The starting design is an 89-residue minibinder of helices and strands, and the modelling cannot settle on how it sits against its target, a DUF4031 domain-containing protein. All structures and binding effects described here are predicted by computation, and none has been measured at the bench.

Target sequence: MIYVDVLMDHGWKMRGHRVKNCHMFCDGDLEELHLFAESIGMKRSWFQNKRVPHYDLREVRRNDAVLKGAKELTRKEAVAIWKKLYPKVK

Starting binder sequence: MEEKRKKFKKFMKLAEEKGAEAYVELGEKGYAAIALRYSEESKDLLQLAQEFSDWLEDEFDADVHLIIDEEDKLYGIIIEKEDVEELLN

The predicted pose of the binder on its target:
Amino acid sequence: MIYVDVLMDHGWKMRGHRVKNCHMFCDGDLEELHLFAESIGMKRSWFQNKRVPHYDLREVRRNDAVLKGAKELTRKEAVAIWKKLYPKVK
Amino acid sequence: MEEKRKKFKKFMKLAEEKGAEAYVELGEKGYAAIALRYSEESKDLLQLAQEFSDWLEDEFDADVHLIIDEEDKLYGIIIEKEDVEELLN
């Protein structure tokens, strides 16, 4: 399953528009995540292999992801999934 | 803290050596943005931006966002002001 969380407004502007972004991640094979990201116009080099492996999406790409079947999560739902899939060591 | 400030400055200097304009903006909603504005896309600069964001996340146990803006030709590293306030003083 491909997930996207809530667009967050950080108070930063580009081209006079407020920047909002969210995380896109999965609970399955990372190759599936990479192929999905490419299908919405992202490059594999943009992947962030962190504690929660993910891509950062702005609003336009988030909309495309939802249209292509990504599941939208609330902030609470995303945190719950992250903790289950990627628990902190200690 | 002095070592963290030195490494922060090193990342900013490395970005400039790779051709970026590197600066920090303080946002309205408790976030700071480290902007790396470039004239030409560079694999080395993108890799540096990712390393910079990873270091910030690990060092400060912080939720860090790396935004890639192809139209404005910049990488934006967004982190809570509280997490980086000590680096900016």

The first variant pairs A22S in the binder's first strand with I67L in its third. Without a settled pose, neither original residue has a partner we can name. The pair is expected to leave affinity about where it is, so the starting design remains the current lead. L67 rests against target N21, while S22 finds nothing lasting.

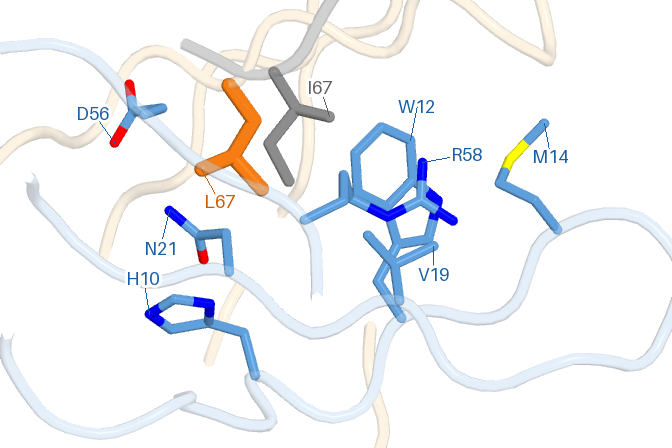
The I67L replacement, with the old side chain in gray, the new one in orange, and target residues including W12, V19 and N21 in blue. In every panel, a dashed line is a polar contact in that particular model; the text counts only contacts that most of the models share.

Next come A35W in the second strand and I78H in the fourth, again with no reliable prior contacts. These are predicted to be harmless but no help, and both are set aside. The added aromatic rings still leave the binder's placement uncertain.

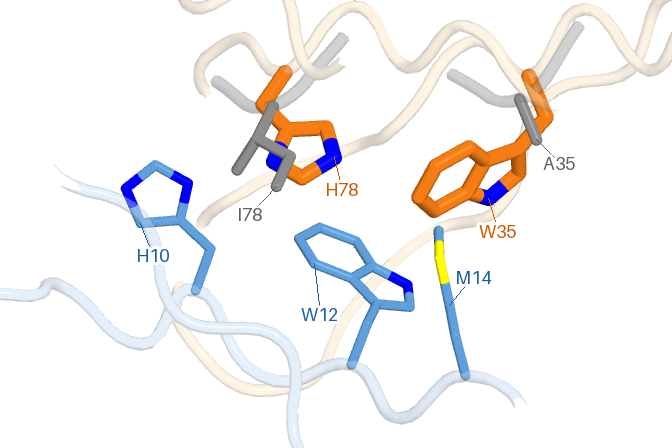
A35W and I78H, with target H10, W12 and M14.

A33V and H65N alter the second and third strands of the same unplaced design. This variant is expected to enhance affinity and becomes the current lead. V33 now packs against target W12, and N65 hydrogen-bonds to target H23. A nonpolar contact and a directional polar one plausibly help fix the binder's sheet in place, though their contributions cannot be separated.

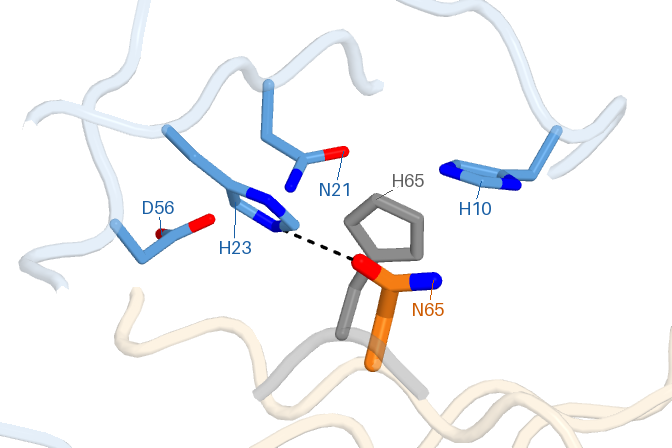
H65N among target H10, N21, H23 and D56.

G27T puts a side chain on a first-strand glycine that only grazes target G11. The replacement is predicted to be helpful and is kept. T27 hydrogen-bonds to the backbone of target H10 and lies against G11 and W12, while a backbone hydrogen bond between binder E28 and target G11 disappears. Threonine probably repays that loss because it favors strands and offers both a hydroxyl for bonding and a methyl for packing.

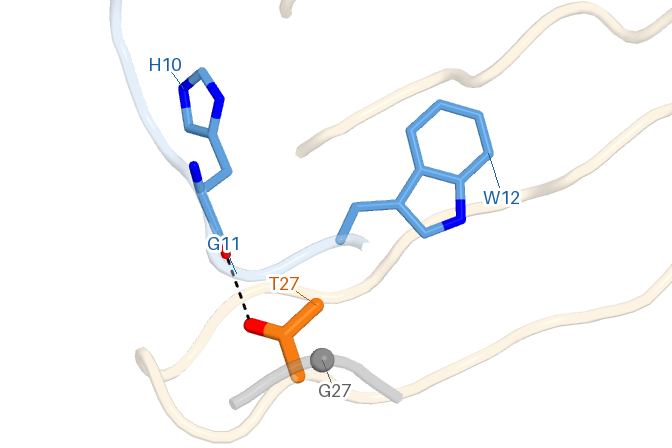
G27T beside target H10, G11 and W12.

The following variant combines A35V with Q50K. Binder A35 has no stable partner, whereas Q50, in the second helix, hydrogen-bonds to the backbone of target S45 and F47. Together the replacements are expected to enhance affinity, and both join the current lead. The lysine keeps those backbone bonds and V35 reaches target W12, although binder I67 and D72 stop packing on target V19 and M14, respectively. Fuller coverage of the tryptophan could explain the gain, as could a charged donor facing backbone carbonyls.

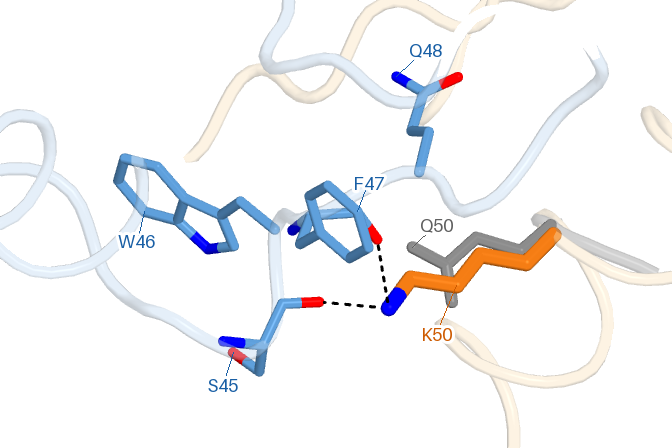
Q50K with target S45, W46, F47 and Q48.

L14K, D54S and K81R fall in separate helices. Of the original residues, only D54 brushes the target, at its K50. Predicted affinity hardly moves, and the current lead stands. S54 makes the same glancing contact, and the new basic residues engage nothing. Binder K29, E57 and D61 lose links to target D9, R51 and K90, apparently at little net cost.

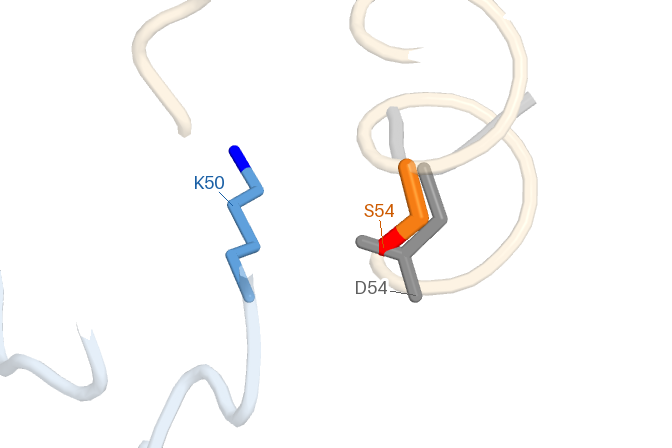
D54S near target K50.

D54S is then tried with I79V, which trims a fourth-strand residue that has no regular contact with the target. The combination is predicted to be harmless, without earning a place. S54 again skims target K50, and the salt bridge from binder E57 to target R51 again goes, suggesting that this bridge matters little.

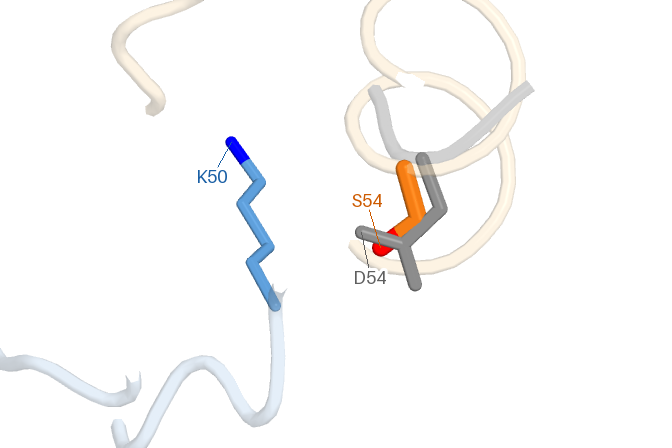
D54S and target K50 in the variant that also carries I79V.

Another variant groups I79V with L26F in the first strand and D83I in the third helix. None of the old side chains holds on to the target. The set is expected to enhance affinity, and all three replacements are carried forward. The new residues make no steady target contact either, and binder D61 loses its packing and salt bridge with target K90. The contacts do not explain this gain; an effect on the binder's own fold is one possibility.

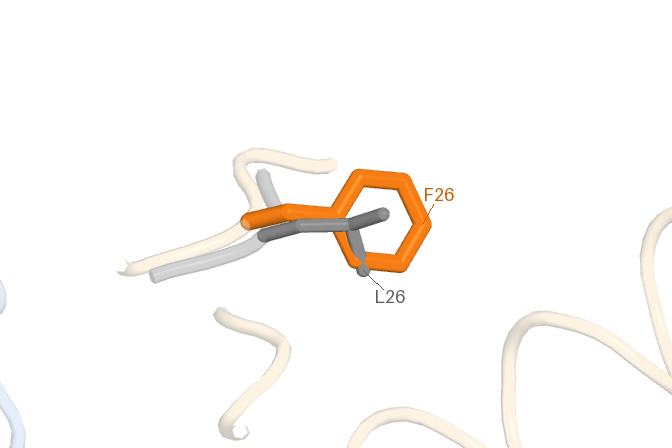
L26F, with no target residue close enough to draw.

E71N and E86K remove acidic side chains from a loop and the third helix, neither with a consistent target partner. This pair is predicted to be very harmful and is dropped. The new residues remain unengaged, but elsewhere binder E57 and E70 lose salt bridges to target K50 and K43, and N65 loses a hydrogen bond to target N21. E57 now leans on target R51. The damage looks indirect, perhaps through a shift in the loop that carries E70.

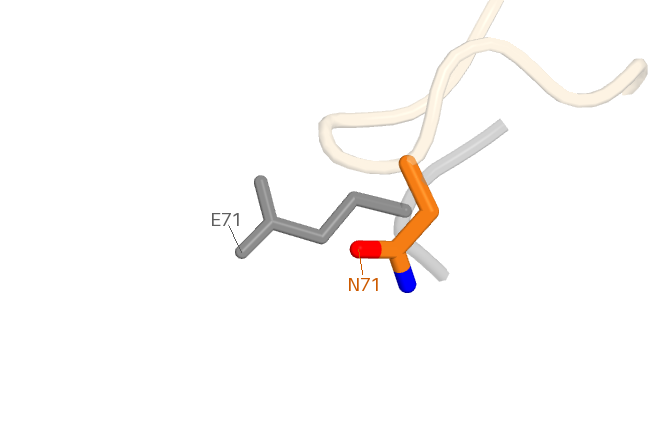
E71N, with no target residue within drawing range.

E71N also appears alongside D44E in the second helix and D63E in a loop, all at positions lacking stable target contacts. The variant is expected to reduce affinity sharply, so the current lead is retained. The binder no longer has a dependable pose. Suspicion falls on E71N, shared with the previous variant, although it has not been tested alone.

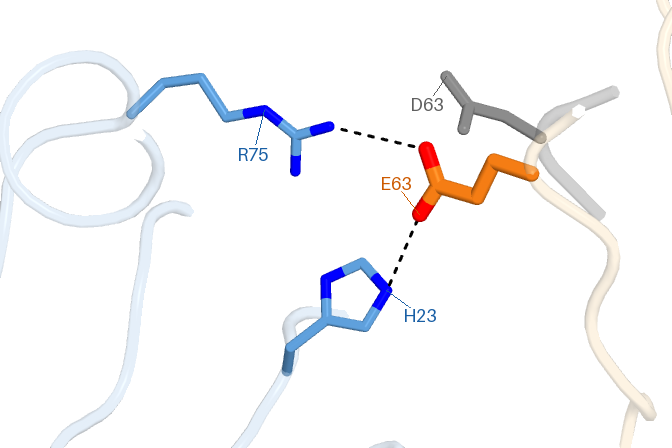
D63E with target H23 and R75.

I67T and I78L change the face of the sheet, where I67 packs against target W12 and N21, and I78 against target H10. The prediction is that they are strongly harmful, and neither is kept. T67 touches target W12 and D56, L78 touches target H10 and W12, and binder V35 comes off W12. Binder E70 also trades target K43 for R61. A smaller, polar residue at 67 may cover the tryptophan poorly, but the altered branching at 78 could share the blame.

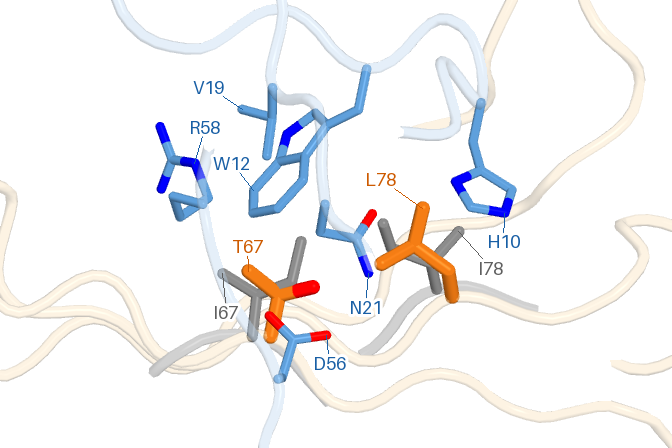
I67T and I78L with target residues including H10, W12, N21 and D56.

S53K, I67L and D72N each replace a contacting residue: S53 hydrogen-bonds to target K50, I67 sits on target W12 and N21, and D72 forms a salt bridge with target R15. The trio is expected to reduce affinity and is discarded. K53 bonds to target Q48 instead, L67 adds target D56, and N72 holds R15 by only a hydrogen bond. Target K50 exchanges binder E57 for D54 and D58, binder V35 leaves target W12, and K29 releases the backbone of target D9. Losing the charge pair at 72 is one likely cost among several.

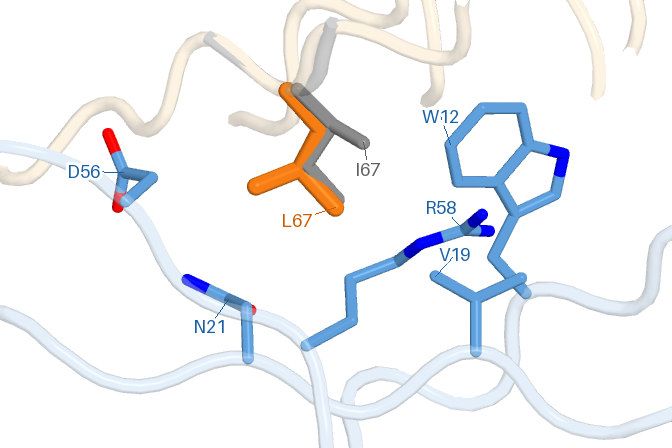
I67L amid target W12, V19, N21, D56 and R58.

E57L with D72N neutralizes the binder carboxylates that pair with target K50 and R15. This is predicted to be severely harmful, leaving the current lead in place. L57 packs against target K50, and N72 touches target M14 while hydrogen-bonding to R15. Binder S53 and V64 lose their hydrogen bonds to target K50, though D54 and I78 gain some packing. Extra packing seems a poor substitute for charge complementarity on this basic surface.

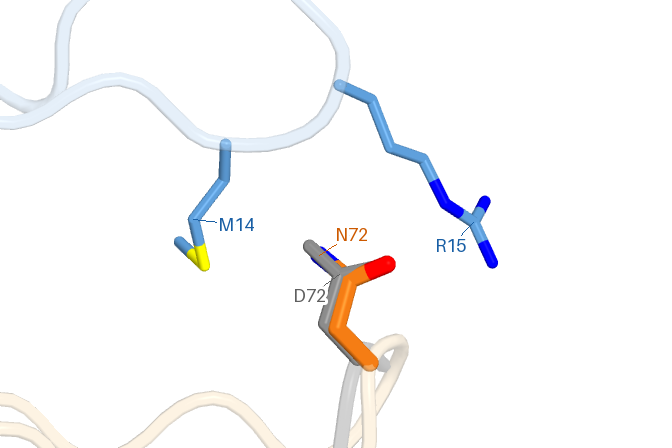
D72N beside target M14 and R15.

V33I and I67M lengthen side chains that both rest on target W12, with I67 also meeting N21. The replacements are expected to reduce affinity and are not adopted. Both still touch W12, and M67 keeps target N21 while extending to V19 and R58; binder E70 gains a bridge to target R61. However, binder T27 and V35 lose W12, and K29 loses its bond to the target D9 backbone. The longer residues may crowd their neighbors off the tryptophan.

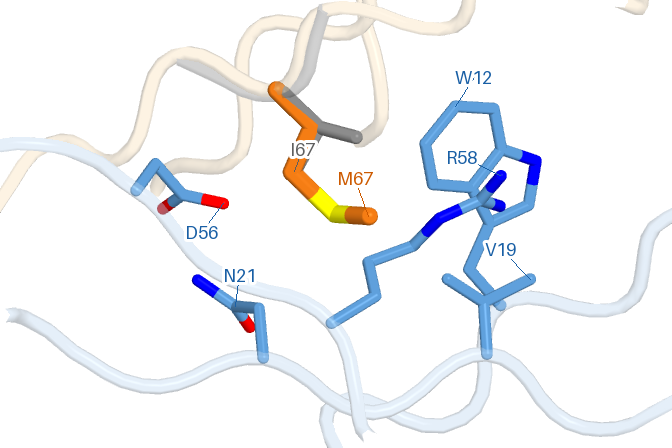
I67M with target W12, V19, N21, D56 and R58.

K7M, E71P and N89Q affect the first helix, a loop and the C-terminus, where the original residues have no persistent target partners. The combination is predicted to be harmful and is left behind. P71 packs against target R58, while binder D61 loses a salt bridge to target R51. Like asparagine, proline removes the charge at 71 and changes backbone preferences, either of which might disturb this acidic loop.

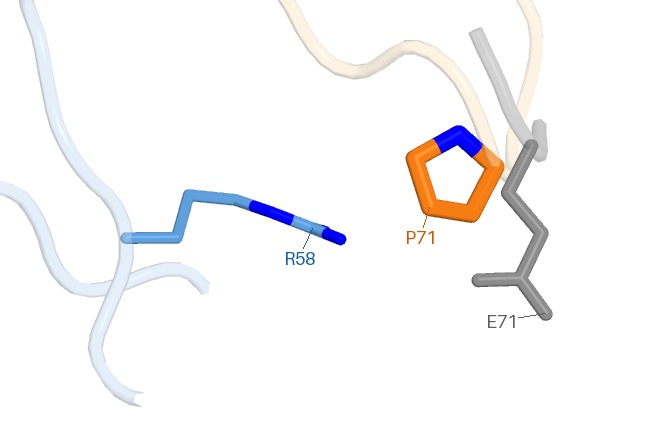
E71P next to target R58.

L36F, in the second strand, is paired with E86K; neither original residue engages the target. They are predicted to be harmless, and the current lead is unchanged. Neither new side chain finds a partner, though binder V35 slips off target W12. That E86K is tolerated here strengthens the case against its earlier companion, E71N.

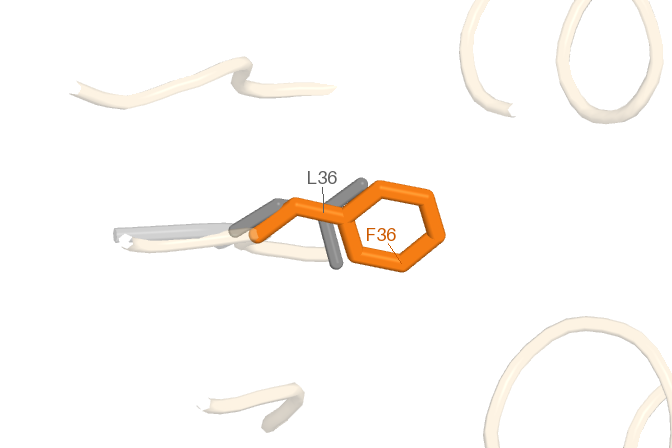
L36F, with no target residue near enough to show.

Q47E adds a negative charge at a second-helix position that makes no sustained target contact. Affinity is expected to stay much the same, and the glutamine is retained. E47 pairs with nothing on the target. Binder K29 loses its bond to the target D9 backbone and V35 its contact with target W12, so those losses alone probably do not explain the earlier setbacks.

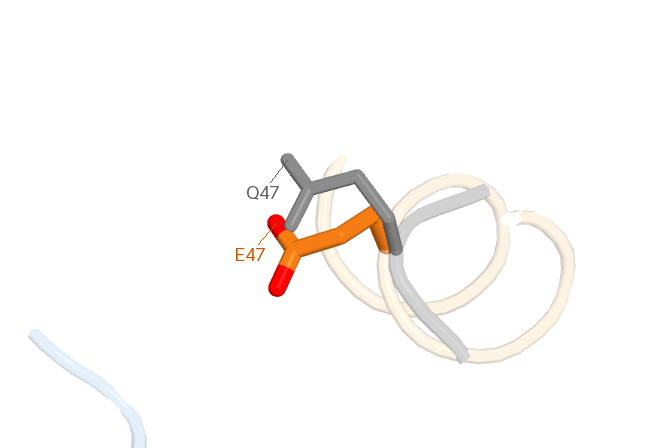
Q47E, with no target residue close enough to appear.

D44E, on its own, lengthens an acidic side chain that has no fixed target partner. It is predicted to be harmless, with no benefit to carry forward. E44 also stays unengaged, which points to D63E or E71N as the trouble in the earlier variant containing all three.

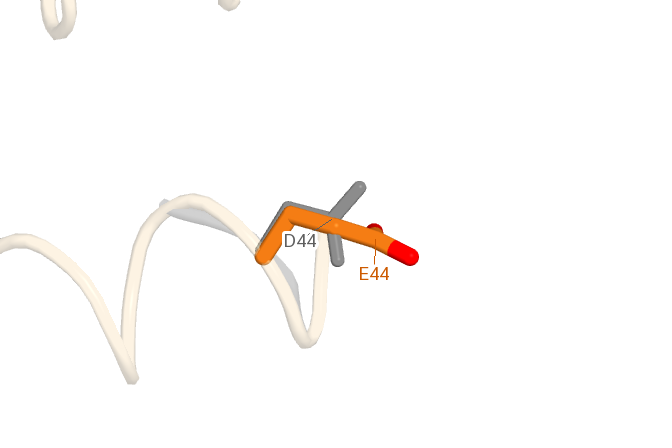
D44E, with no target residue in drawing distance.

K7M and L14K remove one lysine and introduce another in the first helix, at positions without steady target contacts. No real change in affinity is expected, and neither is taken up. The new residues likewise find no partner, and the bond from binder K29 to the target D9 backbone again appears dispensable.

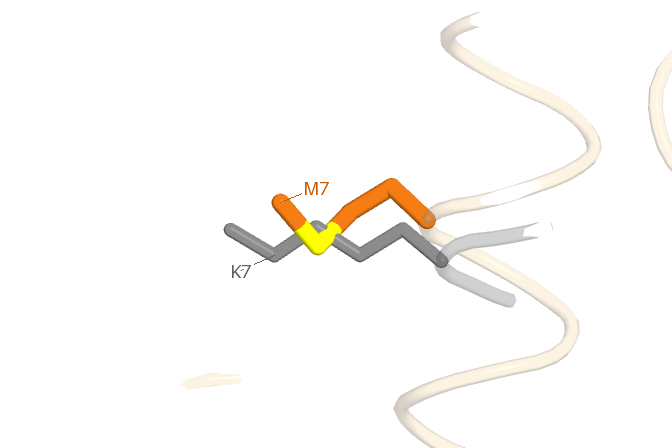
K7M, with no target residue near enough to include.

The best design overall carries L26F, G27T, A33V, A35V, Q50K, H65N, I79V and D83I. Together these are expected to enhance affinity greatly over the start, and the interface is now modelled with confidence.

Final binder sequence: MEEKRKKFKKFMKLAEEKGAEAYVEFTEKGYAVIVLRYSEESKDLLQLAKEFSDWLEDEFDADVNLIIDEEDKLYGIIVEKEIVEELLN

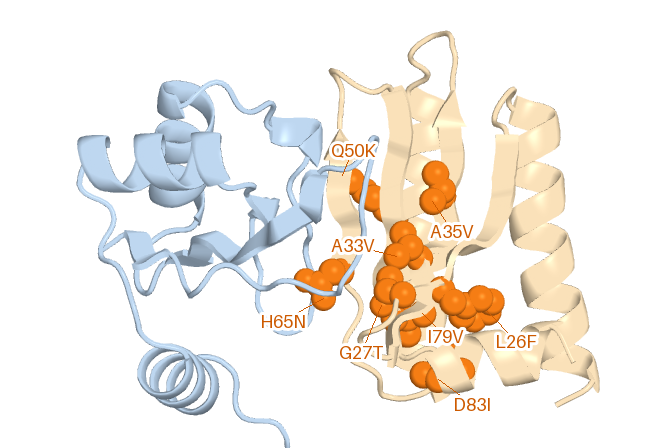
The whole final complex, with the target in pale blue, the binder in pale orange, and side chains that differ from the start as orange spheres.

The predictions favor a binder whose sheet fits closely around the target loop bearing H10 and W12. Binder V33, V35, I67 and L74 supply aliphatic packing for the tryptophan, Y31 and I78 meet the histidine, and T27 touches both while bonding to the loop's backbone. Beside this patch, a small amide at binder position 65 suits target N21 and H23. Further along, a donor at binder position 50 serves the backbone of target S45 and F47, I68 packs on target W46, and the backbone of V64 and L66 bonds to target K50 and Q48.

Around that core, the predictions favor carboxylates facing the target's basic residues, notably binder E57 for K50, E70 for K43 and D72 for R15, supported by E28, E41, D61 and D69. They argue against neutralizing binder 57 and 72, lengthening 33 and 67 together, making 67 small and polar, or replacing E71 despite its lack of direct contact. Each of these cautions comes from variants with several replacements, so the blame on any single position remains an inference.